# A nanobody against a Capnocytophaga lipocalin-like protein

An isoleucine, greasy amid a run of acidic residues, marks this site on the lipocalin-like domain-containing protein of Capnocytophaga canimorsus. The binder is a nanobody (VHH). All structures and binding effects described here are model predictions, and none is an experimental result.

Target sequence: MNKLTVFIFVLLLGCQKLPSVQKTDLLGVWQLEAIRVGGKAINLSGKPMDLGNCLSQATLTFKENNVKITAYPTAYDCEDSEVIENELPYEIKKNEIILAGKKVHKIIKGKLVMETQRDGLTYLTIYKKVSS

Starting nanobody: EVQLVESGGGLVRAGGSLRLSCAASLRDSDIQVVAMGWFRQDPGKEREFVAAIGMLTGRTSYPDSVKGRFTISKDNARNAVYLQMNNLKPEDTAVYYCAVKVFSFVGQQPQYYWGQGTQVTVSS

Modelled complex:
């Protein structure tokens, strides 16, 4: 491929974005499936500083105008973890779902995904839909 | 963003006591401090866990090397923790680092921040 053909191909790929999010595809319950940090979890070898194993119980419940967040932030032991519940407004802009005007989520291959960068590390938070 | 302010280090004779303090200052209202702790680093060695407390649960954790001598406590109103170090030994000499685990309601993932460290020196 010559340079002009490659340039046009790259521009077309850059203009091609994920499908627009339909609210009907978003509504319902999404369960936390994975958190990845630089490819693996950051391990701080003493409780309660470590992540524990309760992350799979966290959910996002999308309603018409708000999303309910249920989380277990002290989740080194599900038996003792407190539950945090909060409701935030959300907005859909094309392929993005924006929580509280700050956190951008996208639907990628049927998963709800948020990516952030911090101190040279990539944080991925991945949810799977479990009910409508 | 989170900023940590550590204090309370210094020089003490063996058998003495020190109390370390660490306060977390939060810039965002959508994050919450969920755990705080202390780590230390000897010259030429890896960073070692010393103590942690769940800010929501009050659950504490200590390695055997400090159990019974060190006590961690919290003040949720200030997002602060304190490490009471009793019966100090020369091997407790290290830079002590405060660590904080925060949770962002919007991001739904824990994040960790470290303080600048405070020197503790225990002379024989």
């Amino acid at each position: 491929m010559n340079k002009l053909t490659v340039f046009i191909f790259v521009l077309l790929l850059g203009c091609q974005k994920l499908p627009s999010v339909q609210k009907t595809d978003l509504l319902g319950v999404w369960q936390l499936e994975a958190i990845r940090v630089g490819g693996k979890a950051i391990n701080l070898s003493g409780k309660p500083m470590d992540l524990g194993n309760c992350l799979s119980q966290a959910t996002l419940t999308f309603k018409e105008n708000n999303v309910k967040i249920t989380a277990y932030p002290t989740a080194y032991d599900c038996e003792d973890s407190e539950v945090i519940e909060n409701e935030l407004p959300y907005e859909i802009k094309k392929n993005e779902i924006i929580l509280a005007g700050k956190k951008v989520h996208k639907i990628i291959k049927g998963k709800l995904v948020m990516e952030t960068q911090r101190d040279g590390l990539t944080y991925l938070t991945i949810y799977k839909k479990v009910s409508s | 963003e989170v900023q940590l302010v550590e204090s309370g280090g210094g020089l003490v004779r063996a058998g003495g006591s020190l109390r370390l303090s660490c306060a977390a200052s939060l810039r965002d209202s959508d994050i919450q401090v969920v755990a705080m702790g202390w780590f230390r680093q000897d010259p030429g060695k890896e960073r070692e866990f010393v103590a942690a407390i769940g800010m929501l649960t009050g659950r504490t954790s200590y390695p055997d090397s400090v159990k019974g001598r060190f006590t961690i406590s919290k003040d949720n109103a200030r997002n602060a923790v304190y490490l009471q170090m009793n019966n100090l030994k020369p091997e407790d000499t290290a830079v002590y680092y405060c660590a904080v685990k925060v949770f962002s309601f919007v991001g739904q993932q824990p994040q960790y921040y470290w303080g600048q460290g405070t020197q503790v020196t225990v002379s024989s």

Numbering runs sequentially along each chain and follows no antibody scheme. That isoleucine is the target's Ile84. The nanobody's CDR2 initially lies against it and the acidic Asp80 and Glu82, while CDR3 reaches across the target's strands. Each candidate carries mutations in the nanobody and is compared with the incumbent, the best design so far.

## The binding loops and the acidic stretch

What does S104V do in CDR3? Predicted affinity is essentially unchanged, and the starting design stays. The binder's Ser104 has no steady contact with the target, and the valine candidate has no reliable pose from which to learn more.

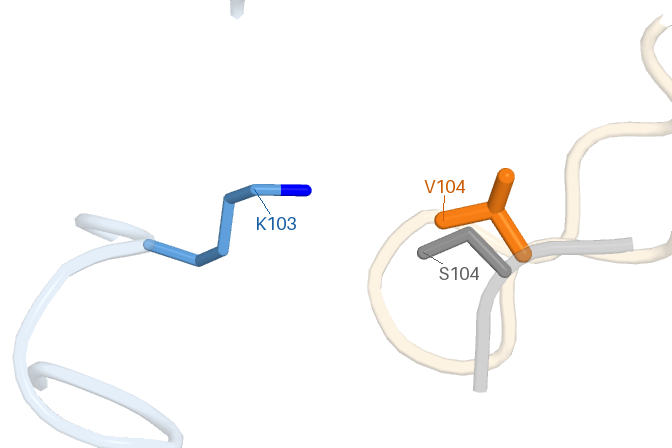
S104V near target Lys103, with the old side chain in gray, the new one in orange and target residues in blue. Each close-up shows one of several predicted models, with close polar atoms joined by dashes; the text counts only contacts that most of the models share.

How does G54R in CDR2 fare? It is predicted to stabilize the complex and is carried forward. Glycine makes no lasting contact, whereas arginine lies against the target's Asp80 and forms a salt bridge with it. A long, positive side chain plausibly suits this acidic stretch. The pose also shifts, bringing the binder's Gln108 against the target's Met114, so the benefit may not be purely local.

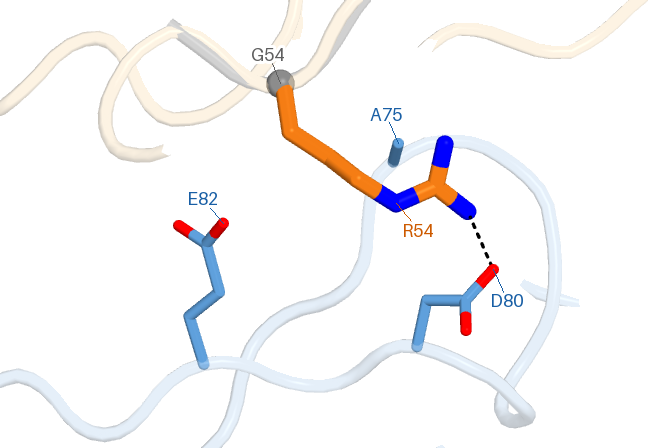
G54R with target Ala75, Asp80 and Glu82, the old binder laid onto the new pose.

What follows from V34Y, T57S and F105M together? Predicted affinity decreases sharply, and no convincing pose emerges. In the incumbent, Val34 rests on the target's Pro73, Thr57 hydrogen-bonds to its Glu82, and Phe105 lies against its Ile69, Ile84, Glu85 and Asn86. Tyrosine may crowd the proline, or flexible methionine may be a poor substitute for a flat ring, but the effects cannot be separated.

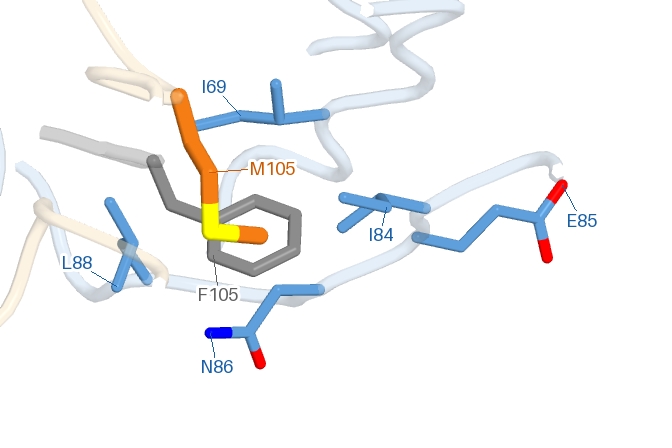
F105M with target Ile69, Ile84, Glu85, Asn86 and Leu88.

What about K101R alone, in CDR3? It is computed to be strongly unfavorable. The binder's Lys101 touches the target's Ala75, while the arginine candidate cannot be placed with confidence. The charge is preserved, which points to size or shape, although that modest contact does not explain so large a loss.

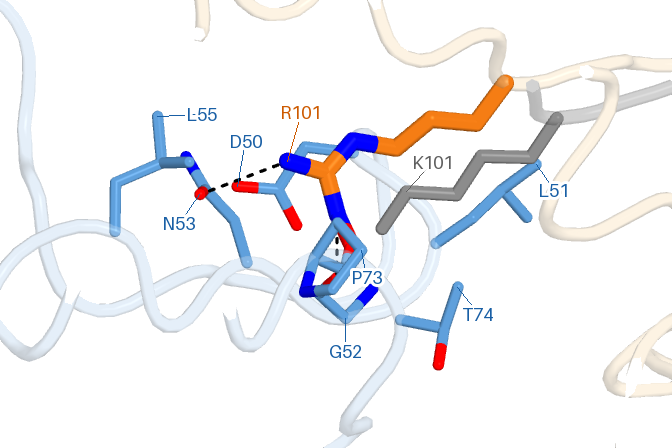
K101R with target Asp50 through Asn53, Pro73 and Thr74.

How does the complex respond to R54K, R59S and V106I? The set is predicted to destabilize it greatly, leaving the pose uncertain. The incumbent's Arg54 and Arg59 both form salt bridges with the target's Asp80, and Val106 lies against the target's Lys102 and Lys103. Altering both arginines could weaken the hold on the acidic stretch, though the larger isoleucine may also contribute.

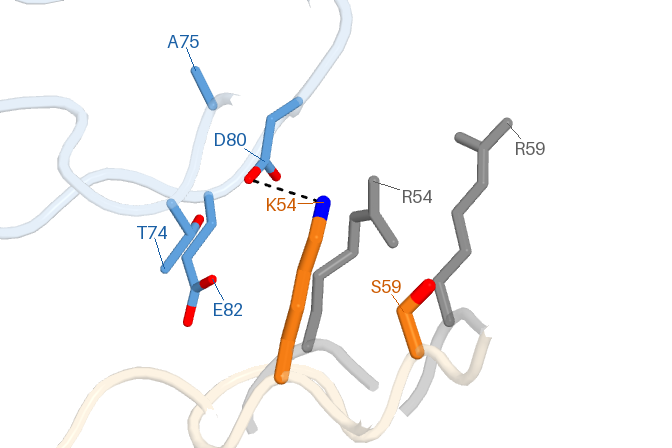
R54K and R59S with target Thr74, Ala75, Asp80 and Glu82.

## CDR3 and the strand surface

What is the effect of T57F, Q108N and Q109R? Predicted affinity decreases, and there is no dependable pose. Phenylalanine lacks the hydroxyl that the binder's Thr57 offers the target's Glu82. The binder's Gln108 lies against the target's Leu60 and Met114 and hydrogen-bonds to its His105 and Tyr127, which a shorter asparagine might not reach. Gln109 only grazes the target around Arg118. No single mutation can be blamed.

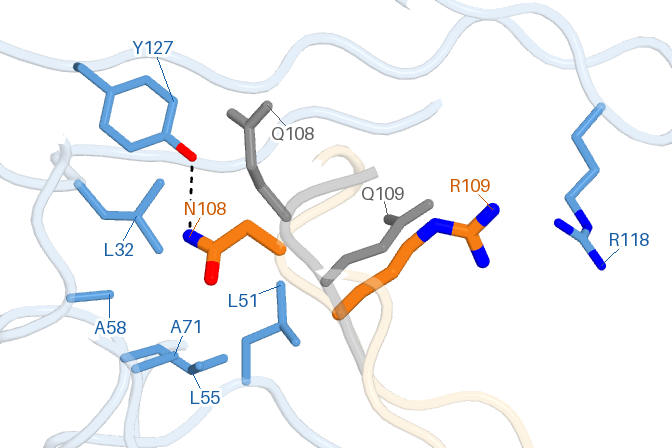
Q108N and Q109R with target residues including Leu55, Ala71, Arg118 and Tyr127.

Where do L56E, F103I and G107A lead? The combination is computed to be highly unfavorable and gives no trustworthy placement. The binder's Leu56 rests on the target's Glu82, so a glutamate could bring like charges together. Phe103 covers the target's Ala71, Pro73 and Ile84, a nonpolar patch that isoleucine may fill less well. Gly107 only brushes the target's Lys103 and Met114, and the effect of adding a methyl group there is unknown.

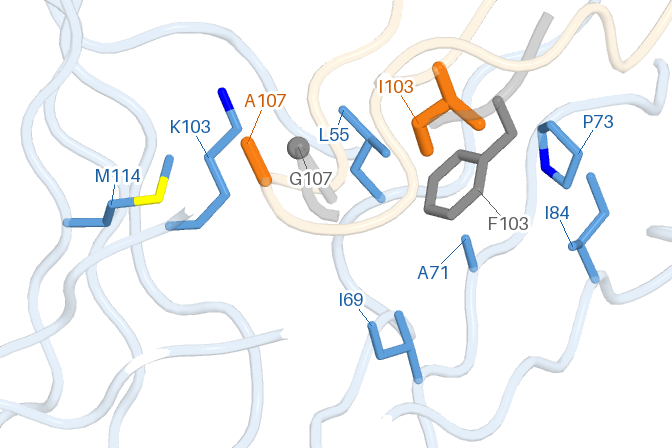
F103I and G107A with target Ala71, Pro73, Ile84, Lys103 and Met114.

What happens with T57S, F103Y and Q111Y? Predicted affinity increases, and all three join the incumbent. Ser57 keeps the hydrogen bond to the target's Glu82, and Tyr103 covers the same patch as the phenylalanine. Tyr111 makes no steady contact, where glutamine skimmed the target's Arg118.

The new contacts appear elsewhere: the binder's Val34 meets the target's Thr74, Arg54 hydrogen-bonds to that residue's backbone, and framework Phe39 meets the target's Pro48. Keeping the hydroxyl and the ring seems compatible with the site, but which mutation helps is unresolved.

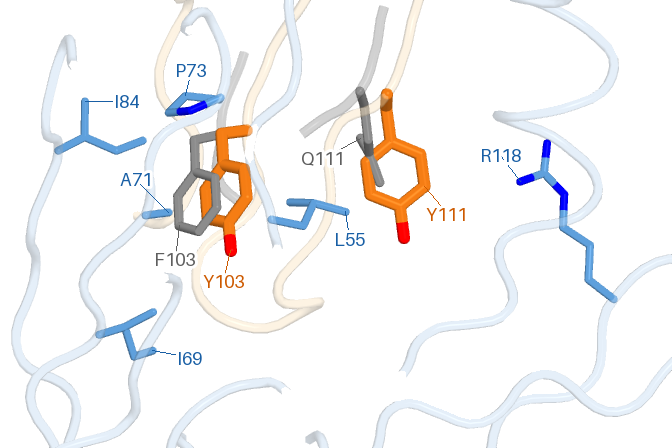
F103Y and Q111Y with target Ala71, Pro73, Ile84 and Arg118.

What does Y103A do on its own? It is predicted to destabilize the complex severely, and no clear pose remains. Alanine removes the ring that covers the target's Ala71, Pro73 and Ile84. Because this mutation is isolated, it is good evidence that the position matters, probably because a large side chain shields the nonpolar patch from water.

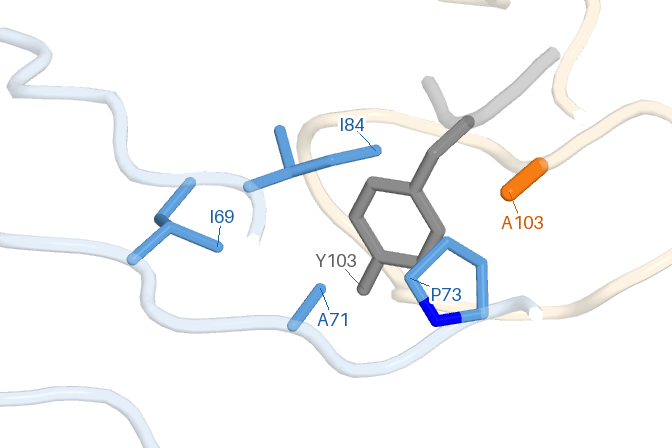
Y103A with target Ile69, Ala71, Pro73 and Ile84.

How do K101T, Q108H and Y112V compare with the incumbent? They are computed to be unfavorable, and the pose shifts. Lys101 hydrogen-bonds to the backbone of the target's Gly52 and Pro73, whereas threonine bonds to that of Met49. His108 keeps the bond to the target's Tyr127 and touches its Leu32, but gives up His105, Leu60 and Met114. Val112 loses the tyrosine's contact with the target's Met49. New contacts, including a salt bridge from the binder's Asp28 to the target's Lys102, apparently fail to compensate.

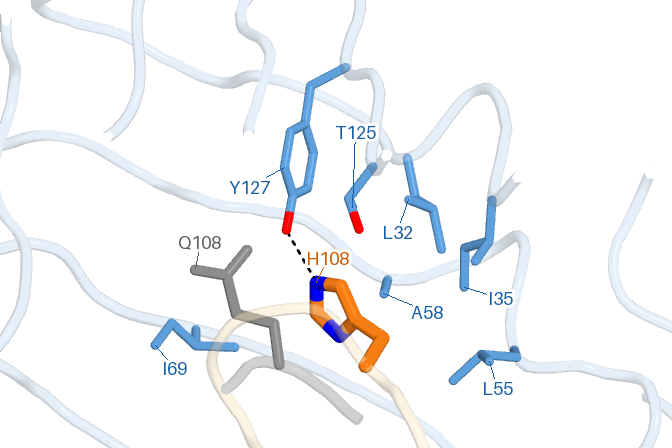
Q108H with target residues including Leu32, Ile69 and Tyr127.

## The basic residues and the surrounding loops

What results from K101R, G107D and Q109R together? Predicted affinity stays about level, so the incumbent remains. Arg101 keeps the backbone bond to the target's Pro73 but not to Gly52. Asp107 forms a salt bridge with the target's Lys103, which glycine merely brushed. Arg109 lies against the target's Arg118, adding contact but bringing like charges close. Meanwhile, the binder's Arg54 loses the target's Thr74. Gains and losses may be cancelling.

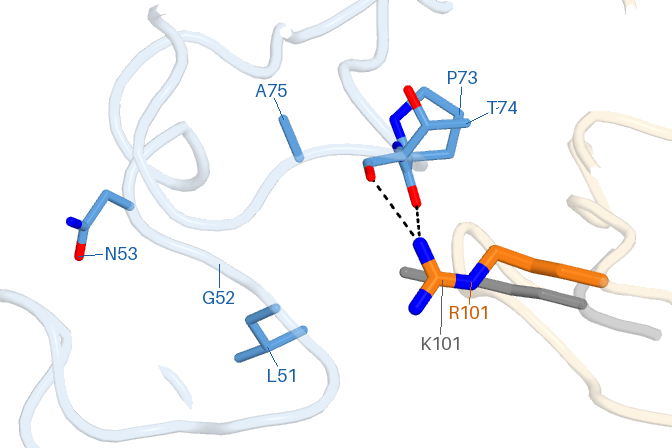
K101R with target Leu51, Gly52, Asn53, Pro73, Thr74 and Ala75.

And K101R by itself, on this same incumbent? Predicted affinity decreases steeply. Arginine bonds to the backbone of the target's Leu51 and Pro73, instead of Gly52 and Pro73. The pose shifts, and the binder's Ser57 and Ala99 lose their packing against the target's Glu82 and Met49, respectively. The broader side chain may fit poorly between these loops. The comparison also suggests that G107D and Q109R, as a pair, offset its cost in the previous candidate.

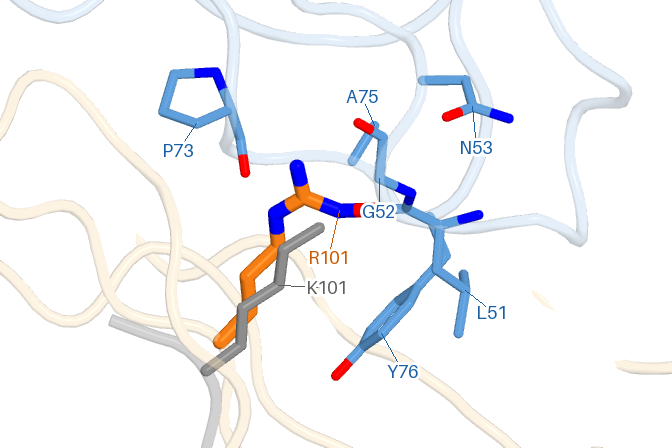
K101R with target Leu51, Gly52, Asn53, Pro73, Ala75 and Tyr76.

What comes of L56D, F105Q and Q108V? They are predicted to destabilize the complex markedly, with no credible pose. Aspartate puts negative charge where leucine touches the target's Glu82. Glutamine replaces the ring lying on the target's Ile69 and Ile84, and valine cannot make the side-chain hydrogen bonds of Gln108 to the target's His105 and Tyr127. Any of these could account for the loss.

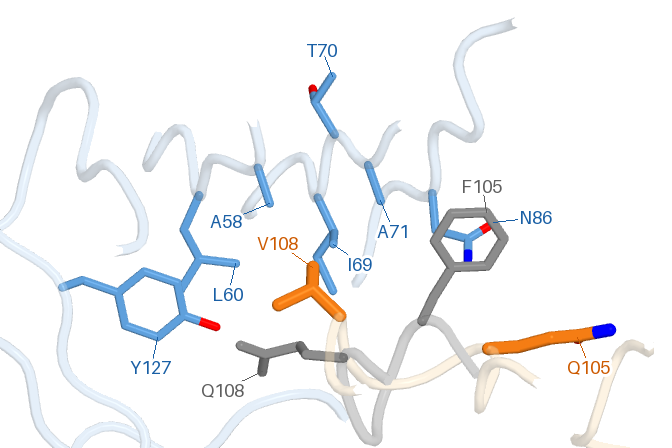
Q108V and F105Q with target residues including Leu60, Ile69, Asn86 and Tyr127.

What do D30Y, G107D and Q109R do? The set is computed to be favorable and becomes part of the incumbent. In CDR1, Asp30 has no steady contact by this stage, while tyrosine lies on the target's Leu88 and Ala100, a nonpolar surface suited to a ring. Asp107 again pairs with the target's Lys103, and Arg109 again sits against its Arg118.

The binder's Val34 and Pro110 also gain contact with the target's Ile84 and Asn53, respectively, although Arg59 loses its salt bridge to the target's Asp80. Both the new packing and the new charge pair may help, but neither is tested alone.

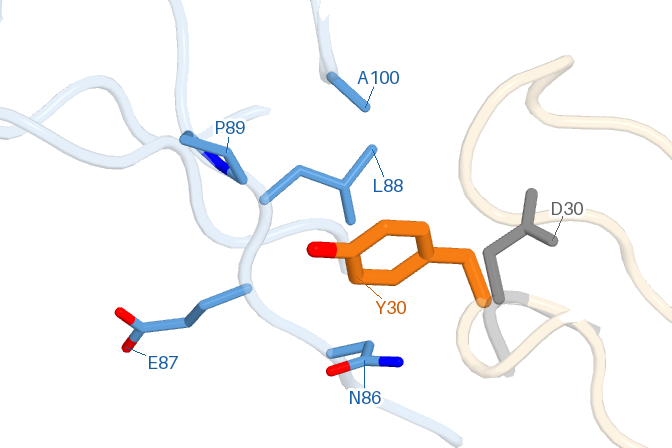
D30Y with target Asn86, Glu87, Leu88, Pro89 and Ala100.

## The flanks of CDR3

How do V100F, F105H and R109P fare? Predicted affinity decreases greatly, and the binder's position is undetermined. Val100 only lightly touches the target's Met49, but a bulky phenylalanine could disturb the base of the loop. Histidine offers a smaller, more polar ring to the target's Ile69 and Ile84. Proline removes the side chain lying on the target's Arg118 and constrains the backbone. Their individual shares are unknown.

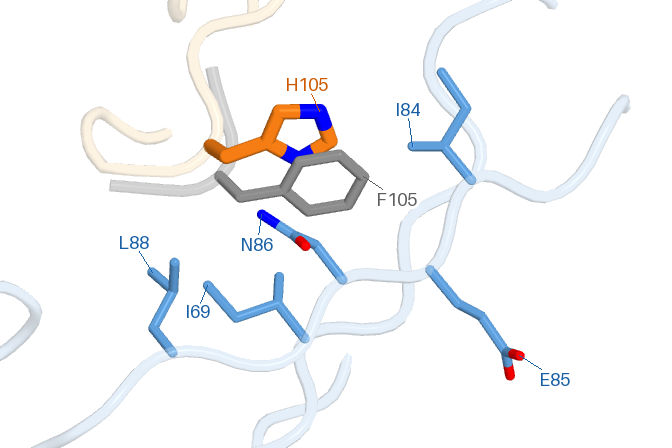
F105H with target Ile69, Ile84, Glu85, Asn86 and Leu88.

What is the effect of Y112A alone? It is predicted to destabilize the complex. Tyrosine lies against the target's Lys47 and Pro48, whereas alanine touches Leu51 instead. The binder's Arg59 regains its salt bridge with the target's Asp80, yet the candidate still falls short. A broad ring probably covers this target loop better than a methyl group can.

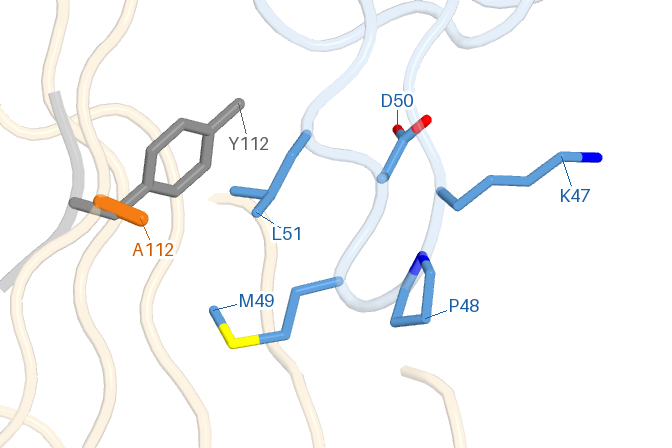
Y112A with the target loop from Lys47 to Leu51.

What happens with I31L, K101I and R109Q? The set is computed to be roughly neutral and is not kept. Neither side chain at position 31 makes steady contact. Ile101 trades the lysine's backbone bonds for packing on the target's Met49. Gln109 touches the target's Thr116 and hydrogen-bonds to its Arg118, removing the like-charge pairing. Other contacts come and go, so the result may hide opposing effects, but lysine at 101 does not appear indispensable.

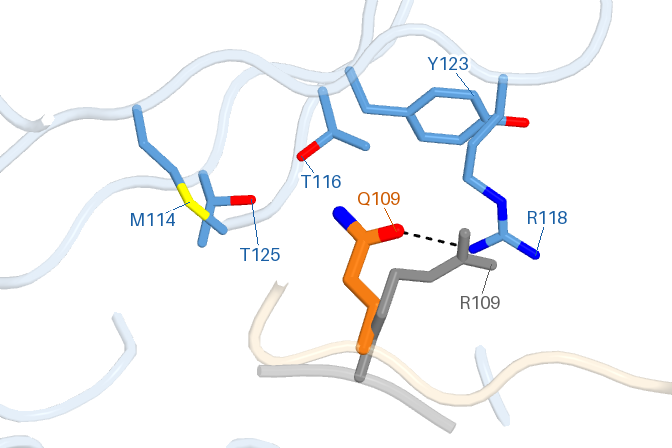
R109Q with target Met114, Thr116, Arg118, Tyr123 and Thr125.

## The whole interface

The best design overall carries D30Y, G54R, T57S, F103Y, G107D, Q109R and Q111Y. Its predicted affinity is far higher than that of the starting nanobody, and its interface is modelled with confidence.

Final nanobody: EVQLVESGGGLVRAGGSLRLSCAASLRDSYIQVVAMGWFRQDPGKEREFVAAIRMLSGRTSYPDSVKGRFTISKDNARNAVYLQMNNLKPEDTAVYYCAVKVYSFVDQRPYYYWGQGTQVTVSS

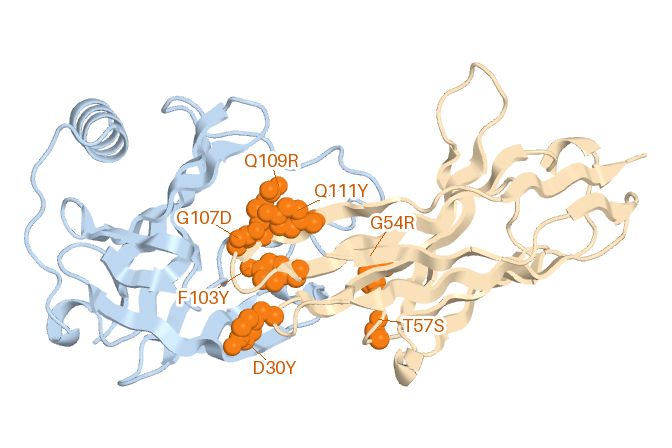
The final complex, with the target in pale blue, the binder in pale orange and the side chains that differ from the start as orange spheres.

The predictions favor aromatic side chains on this target's nonpolar patches. The clearest cases are the binder's Tyr103, over the target's Ala71 and Ile84, and Tyr112, against its Lys47 and Pro48. Phe105 on the target's Ile69 and Ile84, and Tyr30 on its Leu88 and Ala100, fit the pattern, though they are only changed alongside other positions.

Among polar side chains, the predictions favor arginine at binder position 54, which in the final model touches the target's Leu51, Thr74 and Glu82 and no longer pairs with Asp80. With less direct support, they favor a small hydroxyl at 57 for the target's Glu82, aspartate at 107 for its Lys103, and glutamine at 108 for its His105 and Tyr127. Lysine suits position 101, though isoleucine is tolerated in one combination, and arginine at 109 has no demonstrated advantage over glutamine.

The predictions argue most directly against alanine at 103 or 112 and against arginine introduced alone at 101. Acidic residues at 56 and replacements for Phe105 or Gln108 also deserve caution, since they occur only in combinations computed to be unfavorable.